Engineer: The target is a phage gp6-like head-tail connector protein from Phyllobacteriaceae: MAVNLADLKAECRVLHSHEDTLLQRKLDTAKIFVESRIGQKLDEFEDGVPAPLDEAVLKVAAHLYEWRGVASETALTQIPEGFRALVNIYRKRPFA

The starting design is a nanobody: QVQLVETGGGSVQAGDSLTLSCAASERISSFVAIGWYRQVPGKEREPVAALTIRLDRANYADSVEGRFTISRDNAKNTMYLRMSSLKPEDTAVYYCAANRDPSSYSNYQYWGQGTQVTVSS

Co-folded model of the target and the binder:
Amino acid sequence: MAVNLADLKAECRVLHSHEDTLLQRKLDTAKIFVESRIGQKLDEFEDGVPAPLDEAVLKVAAHLYEWRGVASETALTQIPEGFRALVNIYRKRPFA
Amino acid sequence: QVQLVETGGGSVQAGDSLTLSCAASERISSFVAIGWYRQVPGKEREPVAALTIRLDRANYADSVEGRFTISRDNAKNTMYLRMSSLKPEDTAVYYCAANRDPSSYSNYQYWGQGTQVTVSS
């Protein structure tokens, strides 16, 4: 099972439902961002998404939520570089 | 059909601790999230705590942070709210709730009937 909105709401410390659509959009964007960095879709993992990738998605989505008053492209340039290690071991290699 | 039953409510004095229990008729692991709400007569029901099941992440209302702890025991199909350092303003009817649908994560589908907690000065 992939990271869901309840997980993101816990990460952001949000108990209300008034921003659910916004939060879901941030979660979707975060998933795409992580997939672009590892070179494969999260649903391609046979045994489910690895825990470090779940954490990476949550941290990116929470960051996008914190920066929700700016364009997502601008917010993505501010992603903490410490998340590189969370995804590095899952990066798909580009050659056979 | 999921049934939730709260127990453990009662009257205590300020500064005391109390633990509420919520027994579920189905496995806790089948839920996306569980939570506790409370309601003072004449006011809207307000969230107190929530716990995500797969990632085990807890979130609390500011008014209870550091004093209350949400948890679960999968073997007993029971969720808990441990309340410490209770204050008179914690007096309310407490409800447990559960969400099974990841696409409706903001709406709890299943609710208990509530248990009264009364905190005296």

How does it sit?

Analyst: Every structure and change in binding here is predicted, not measured. Numbering runs sequentially along each chain, without an antibody scheme.

In CDR2, Thr52 and Leu55 meet target Asp7, Arg54 pairs with target Asp54, Arg57 pairs with target Glu11 and Glu55, and Asn59 lies against the target's Arg13 to Leu15 loop. From the framework, Pro47 touches target Leu15, while Asp62 and Glu65 form salt bridges with target Arg13. In CDR3, Tyr105 and Ser106 meet target Asp20.

Engineer: With that as the running best, does N59E bring stronger binding?

Analyst: No, predicted binding weakens. Binder Asn59 rests against target Ala10, Arg13 and Leu15 and hydrogen bonds to the Val14 backbone. The variant has no reliable pose, but glutamate cannot donate a hydrogen bond as the amide can, which may matter.

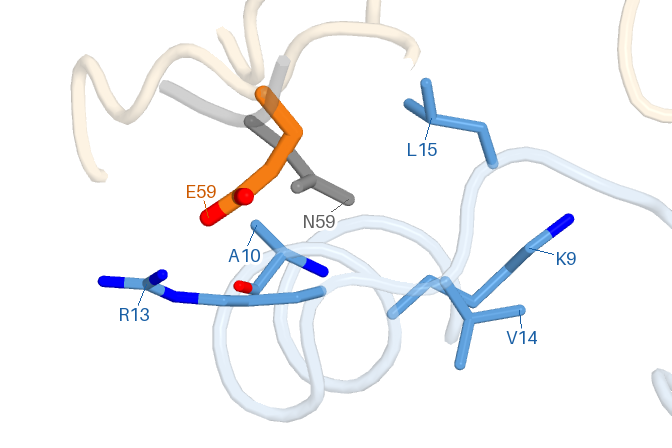
N59E near target Ala10, Arg13, Val14 and Leu15, with the old side chain gray, the new one orange and target residues blue. These views use one predicted model apiece and draw its polar contacts as dashes; the text counts only contacts that most of the models share.

Engineer: Does N59K weaken binding?

Analyst: Yes, in the prediction it does, and the binder's placement is uncertain. Lysine can donate hydrogen bonds, but may be too long to replace asparagine at target Val14, and it brings positive charge near target Arg13.

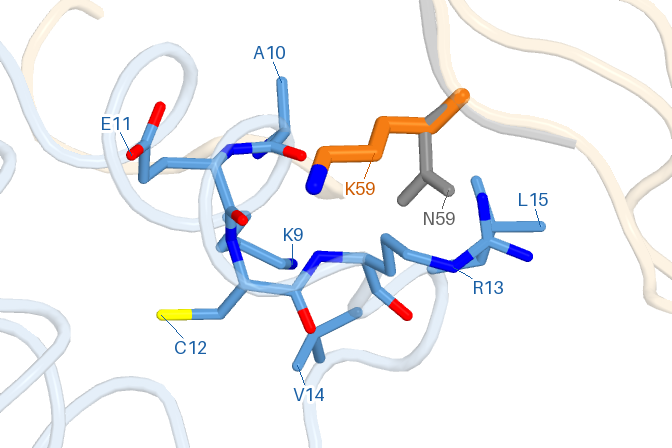
N59K overlaid on the earlier pose, near target Ala10, Arg13 and Val14.

Engineer: Does the R57N variant bind less or more avidly than the running best?

Analyst: Less avidly, as modelled, with no dependable pose. Short, neutral asparagine cannot reproduce arginine's salt bridges to target Glu11 and Glu55, and probably misses target Leu58 too.

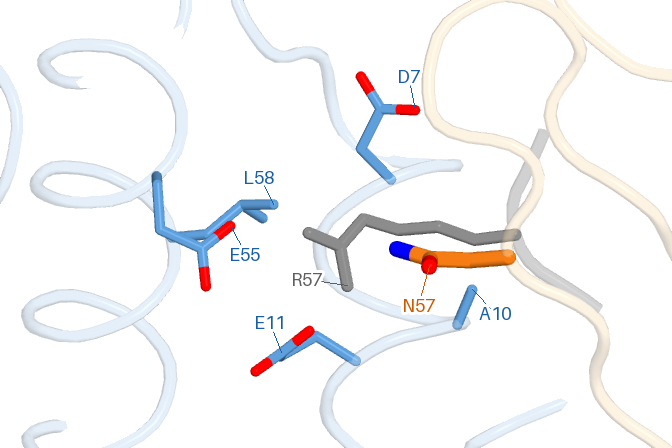
R57N with target Glu11, Glu55 and Leu58.

Engineer: Which way does affinity move with R54G, R57N and S106N?

Analyst: Downward, by prediction, and the pose is unresolved. Both arginines' salt bridges are given up, along with the serine that bonds to target Asp20. R57N hurts alone, but the others' shares are unknown.

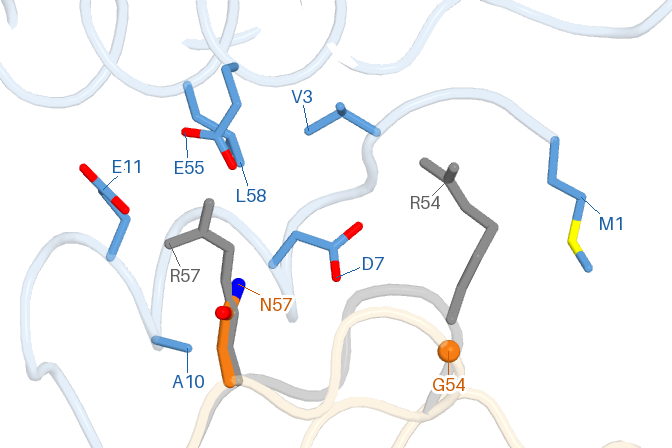
R57N and R54G overlaid on the earlier pose, near target Met1, Glu11 and Glu55.

Engineer: How does A50R alter recognition of the target?

Analyst: Predicted recognition worsens. Binder Ala50 only grazes target Leu15. Arginine may be too bulky there, though no trustworthy structure shows it.

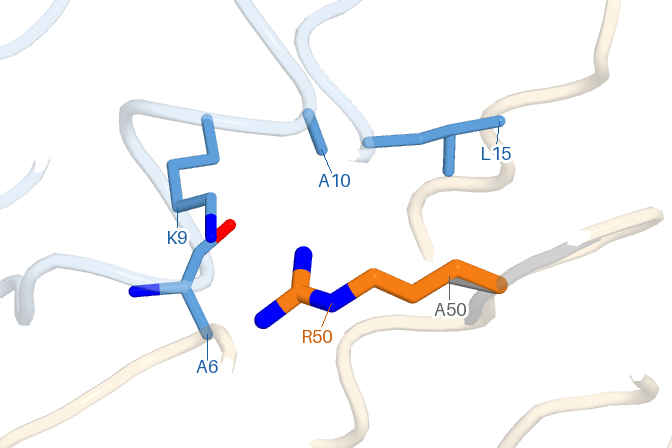
A50R overlaid on the earlier pose, near target Lys9, Ala10 and Leu15.

Engineer: Does S106D strengthen binding?

Analyst: No, computed binding weakens, without a clear pose. Binder Ser106 hydrogen bonds to target Asp20, whose negative charge would probably repel aspartate.

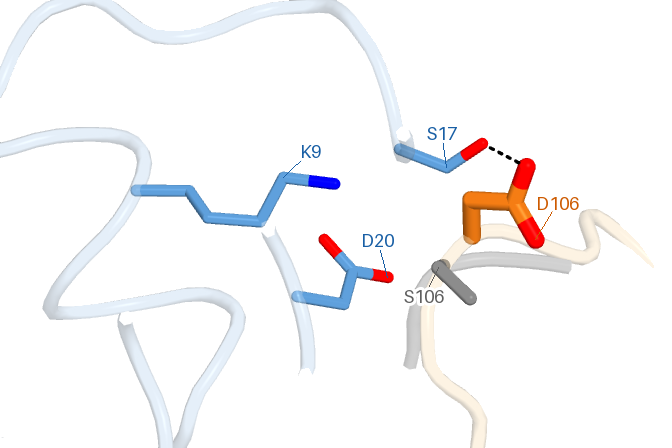
S106D with target Lys9, Ser17 and Asp20.

Engineer: Does N59Y weaken binding?

Analyst: Yes, it is predicted to, and no firm placement emerges. Acidic, basic and aromatic replacements all lose, suggesting that the target loop around Val14 suits asparagine's compact amide.

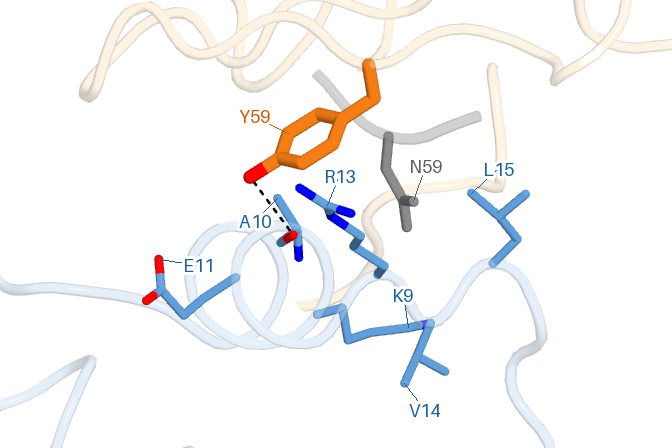
N59Y with target Ala10, Arg13, Val14 and Leu15.

Engineer: With R54I, R57Y and Y105N, does it bind less or more avidly?

Analyst: Less avidly, the prediction says. The arginines' salt bridges go, as does the ring lying against target Leu5 and Asp20. The new contacts are uncertain, and this round cannot apportion the blame.

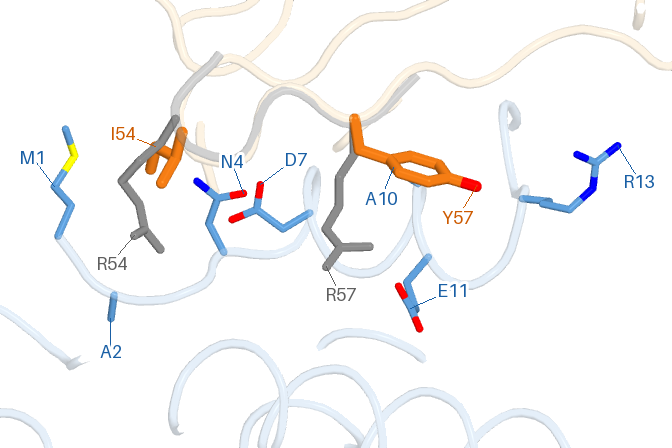
R57Y and R54I overlaid on the earlier pose, near target Met1, Asp7 and Glu11.

Engineer: Where does affinity go with R54E?

Analyst: Predicted affinity falls. Binder Arg54 hydrogen bonds to the backbone of target Met1 and Ala2 and pairs with target Asp54. Glutamate plausibly turns that attraction into repulsion, although its pose is unsettled.

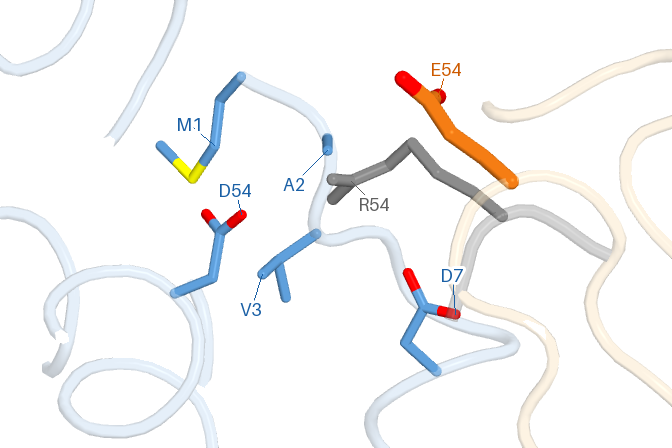
R54E with target Met1, Ala2 and Asp54.

Engineer: How does R54Y alter recognition?

Analyst: Predicted recognition improves greatly, making this the running best. Tyrosine gives up the salt bridge but hydrogen bonds to target Asp54 and the Met1 backbone, and lies against target Met1, Ala2, Val3, Asp7 and Asp54. Its ring seems to fill this patch while retaining polar bonding.

Elsewhere, binder Leu55 gains a backbone hydrogen bond to target Asp7 and contact with target Leu58, and binder Tyr105 reaches target Lys9.

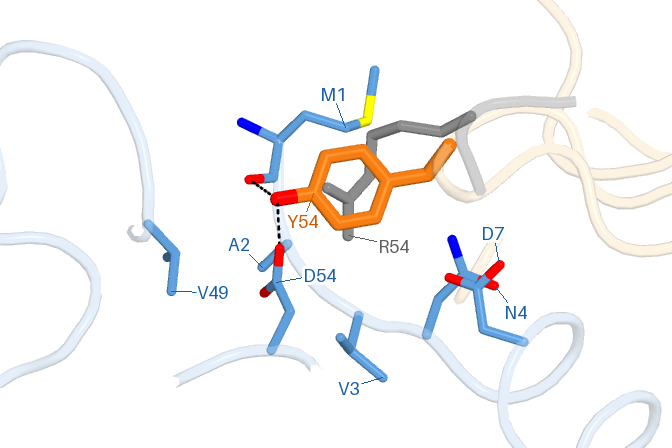
R54Y with target Met1, Ala2, Val3, Asp7 and Asp54.

Engineer: Does Y54I bring stronger binding than the running best?

Analyst: No, modelled binding weakens sharply, leaving no convincing pose. Isoleucine lacks both the flat ring and the hydroxyl that bonds to target Met1 and Asp54, so hydrophobicity alone seems insufficient.

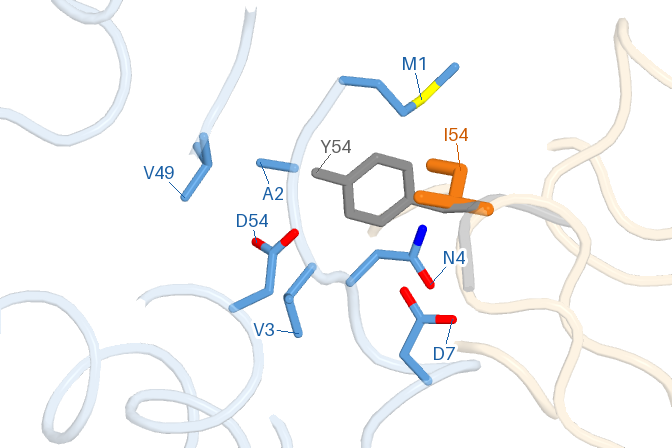
Y54I overlaid on the earlier pose, near target Met1, Val3 and Asp54.

Engineer: Does S104G weaken binding?

Analyst: No, it strengthens predicted binding and is carried forward. Neither residue makes a lasting target contact, so contacts don't explain it. Glycine might let CDR3 bend more favorably.

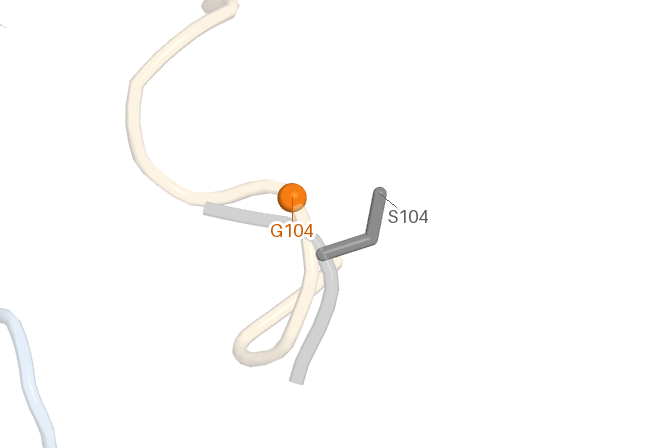
S104G, with no target residue close enough to draw.

Engineer: With S103T, S106G and N107D, is binding less or more avid?

Analyst: More avid, as computed, and all three join the running best. Binder positions 103 and 107 previously have no stable contact. Now Thr103 makes a backbone-to-backbone hydrogen bond with target Leu5, and Asp107 bonds to target Ser17.

Binder Gly106 keeps the backbone bond to target Asp20, losing serine's side-chain bond there and its contact with target Ser17. Binder Tyr105 gains a hydrogen bond to target Thr21, while binder Leu55 leaves target Leu58. CDR3 appears to reseat as a unit.

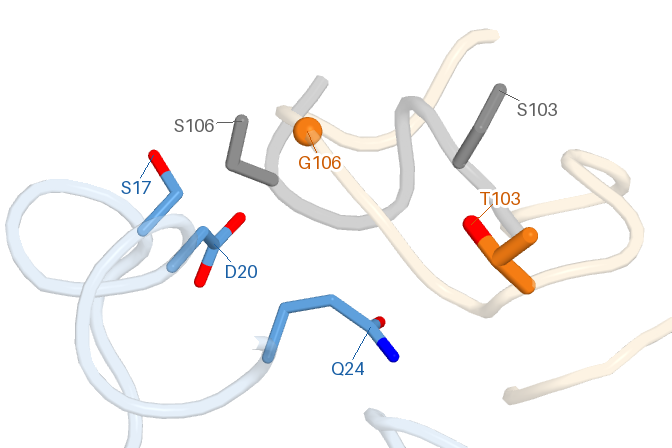
S106G and S103T with target Ser17, Asp20 and Gln24.

Engineer: Which way does affinity move with T52D, L55P and G104D?

Analyst: Steeply downward in the prediction, with no reliable placement. Binder Thr52 and the Leu55 backbone both hydrogen bond to target Asp7. Aspartate at 52 could repel it, and proline has no backbone NH to donate. Binder Gly104, now skimming target Leu5 and Ala6, also gains bulk and charge. Any of these could contribute.

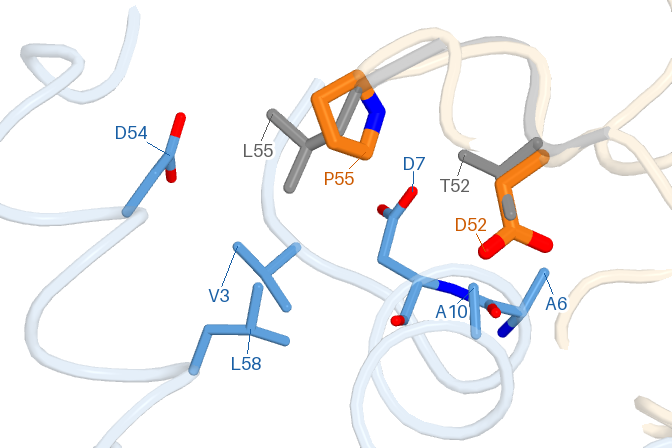
L55P and T52D overlaid on the earlier pose, near target Ala6, Asp7 and Leu58.

Engineer: How does Y54V alter recognition?

Analyst: Modelled recognition worsens greatly. Valine touches only target Met1, losing tyrosine's hydrogen bonds and broad packing, and binder Leu55 loses its backbone bond to target Asp7. Valine seems too small to span the patch.

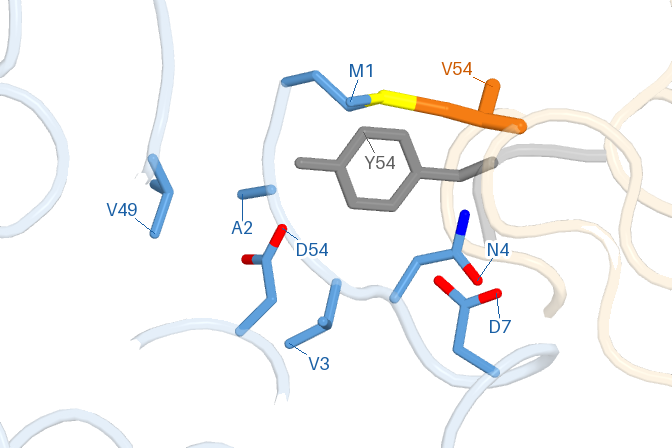
Y54V with target Met1, Val3, Asp7 and Asp54.

Engineer: Do V32A, Y54R and G106S bring stronger binding?

Analyst: No, predicted binding is much weaker and the pose doubtful. Binder Val32 only brushes target Asn4 and Ala6, and the other edits restore starting residues. Losing tyrosine's packing probably matters, given R54Y, but is not isolated here.

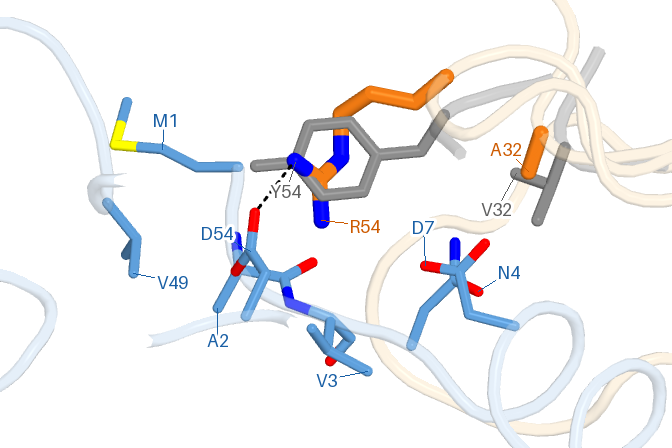
Y54R and V32A with target Met1, Asn4, Asp7 and Asp54.

Engineer: Does L55F weaken binding?

Analyst: Yes, severely, as modelled. Binder Leu55 sits against target Asp7 and bonds to it through the backbone. A rigid, larger ring may disturb that fit, though the variant cannot be placed with confidence.

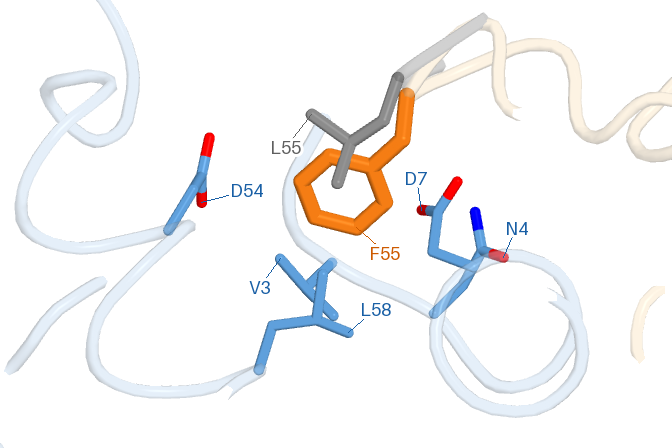
L55F overlaid on the earlier pose, near target Val3, Asp7 and Leu58.

Engineer: With G106S alone, does it bind less or more avidly?

Analyst: Less avidly, by prediction. Serine hydrogen bonds to target Lys9 and touches target Ser17, but glycine's backbone bond to target Asp20 disappears. So do the bonds from binder Thr103 to target Leu5 and from binder Tyr105 to target Thr21. Glycine therefore helps in this version of the loop, perhaps by letting its neighbors settle.

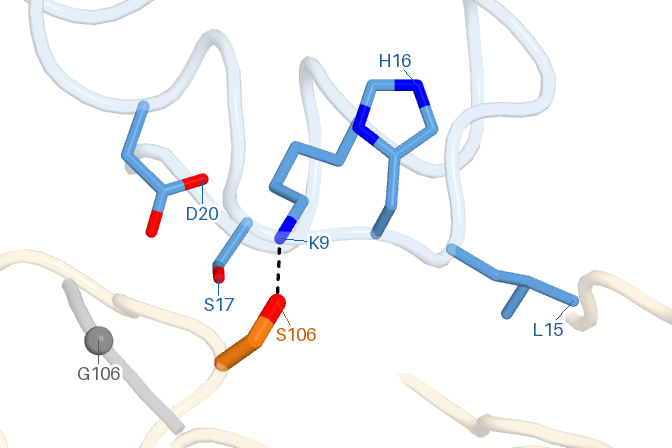
G106S with target Lys9, Ser17 and Asp20.

Engineer: Where does affinity go with V32I, A33M and Y105F?

Analyst: Predicted affinity drops a long way, with no secure pose. Binder Val32 and Ala33 lightly touch target Ala6, so larger residues may crowd it. Phenylalanine lacks the hydroxyl that bonds to target Thr21. These effects cannot be separated.

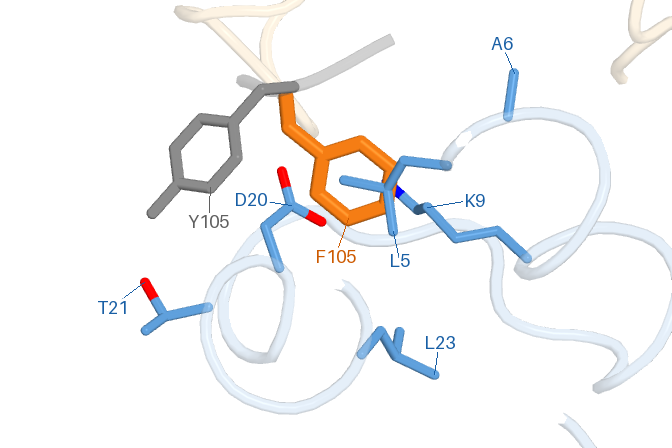
Y105F overlaid on the earlier pose, near target Leu5, Asp20 and Thr21.

Engineer: Which design is best overall?

Analyst: The one carrying R54Y, S103T, S104G, S106G and N107D. Its interface is confidently modelled, and it is predicted to bind far better than the start: QVQLVETGGGSVQAGDSLTLSCAASERISSFVAIGWYRQVPGKEREPVAALTIYLDRANYADSVEGRFTISRDNAKNTMYLRMSSLKPEDTAVYYCAANRDPTGYGDYQYWGQGTQVTVSS

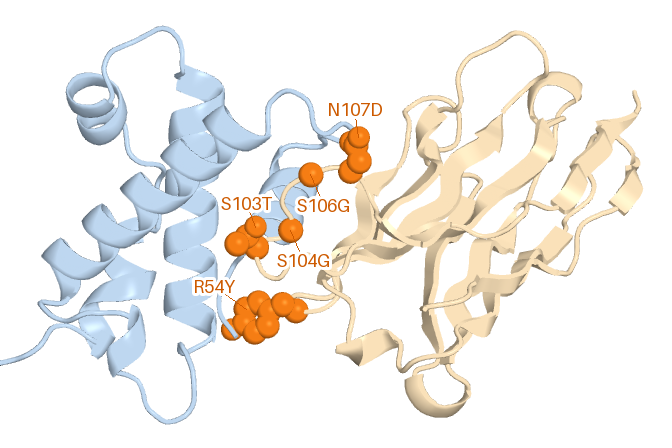
The whole final complex, target pale blue and binder pale orange, with side chains that differ from the start as orange spheres.

Engineer: What does this target want from a binder?

Analyst: In CDR2, the predictions favor tyrosine at 54, combining broad packing on the target's N-terminus with hydrogen bonds. They favor keeping Thr52 and Leu55 against target Asp7, positive Arg57 by target Glu11 and Glu55, and compact Asn59 at the target Val14 backbone. The framework's acidic contacts with target Arg13 persist, though no edit tests them.

In CDR3, they favor glycine at 104 and 106. Binder Thr103, Tyr105 and Asp107 supply hydrogen bonds to target Leu5, Thr21 and Ser17, although none is tested alone.

They argue against branched aliphatic or acidic residues at binder position 54, added bulk at 50, 55 or 59, losing the arginine at 57, and an acid at 106 facing target Asp20.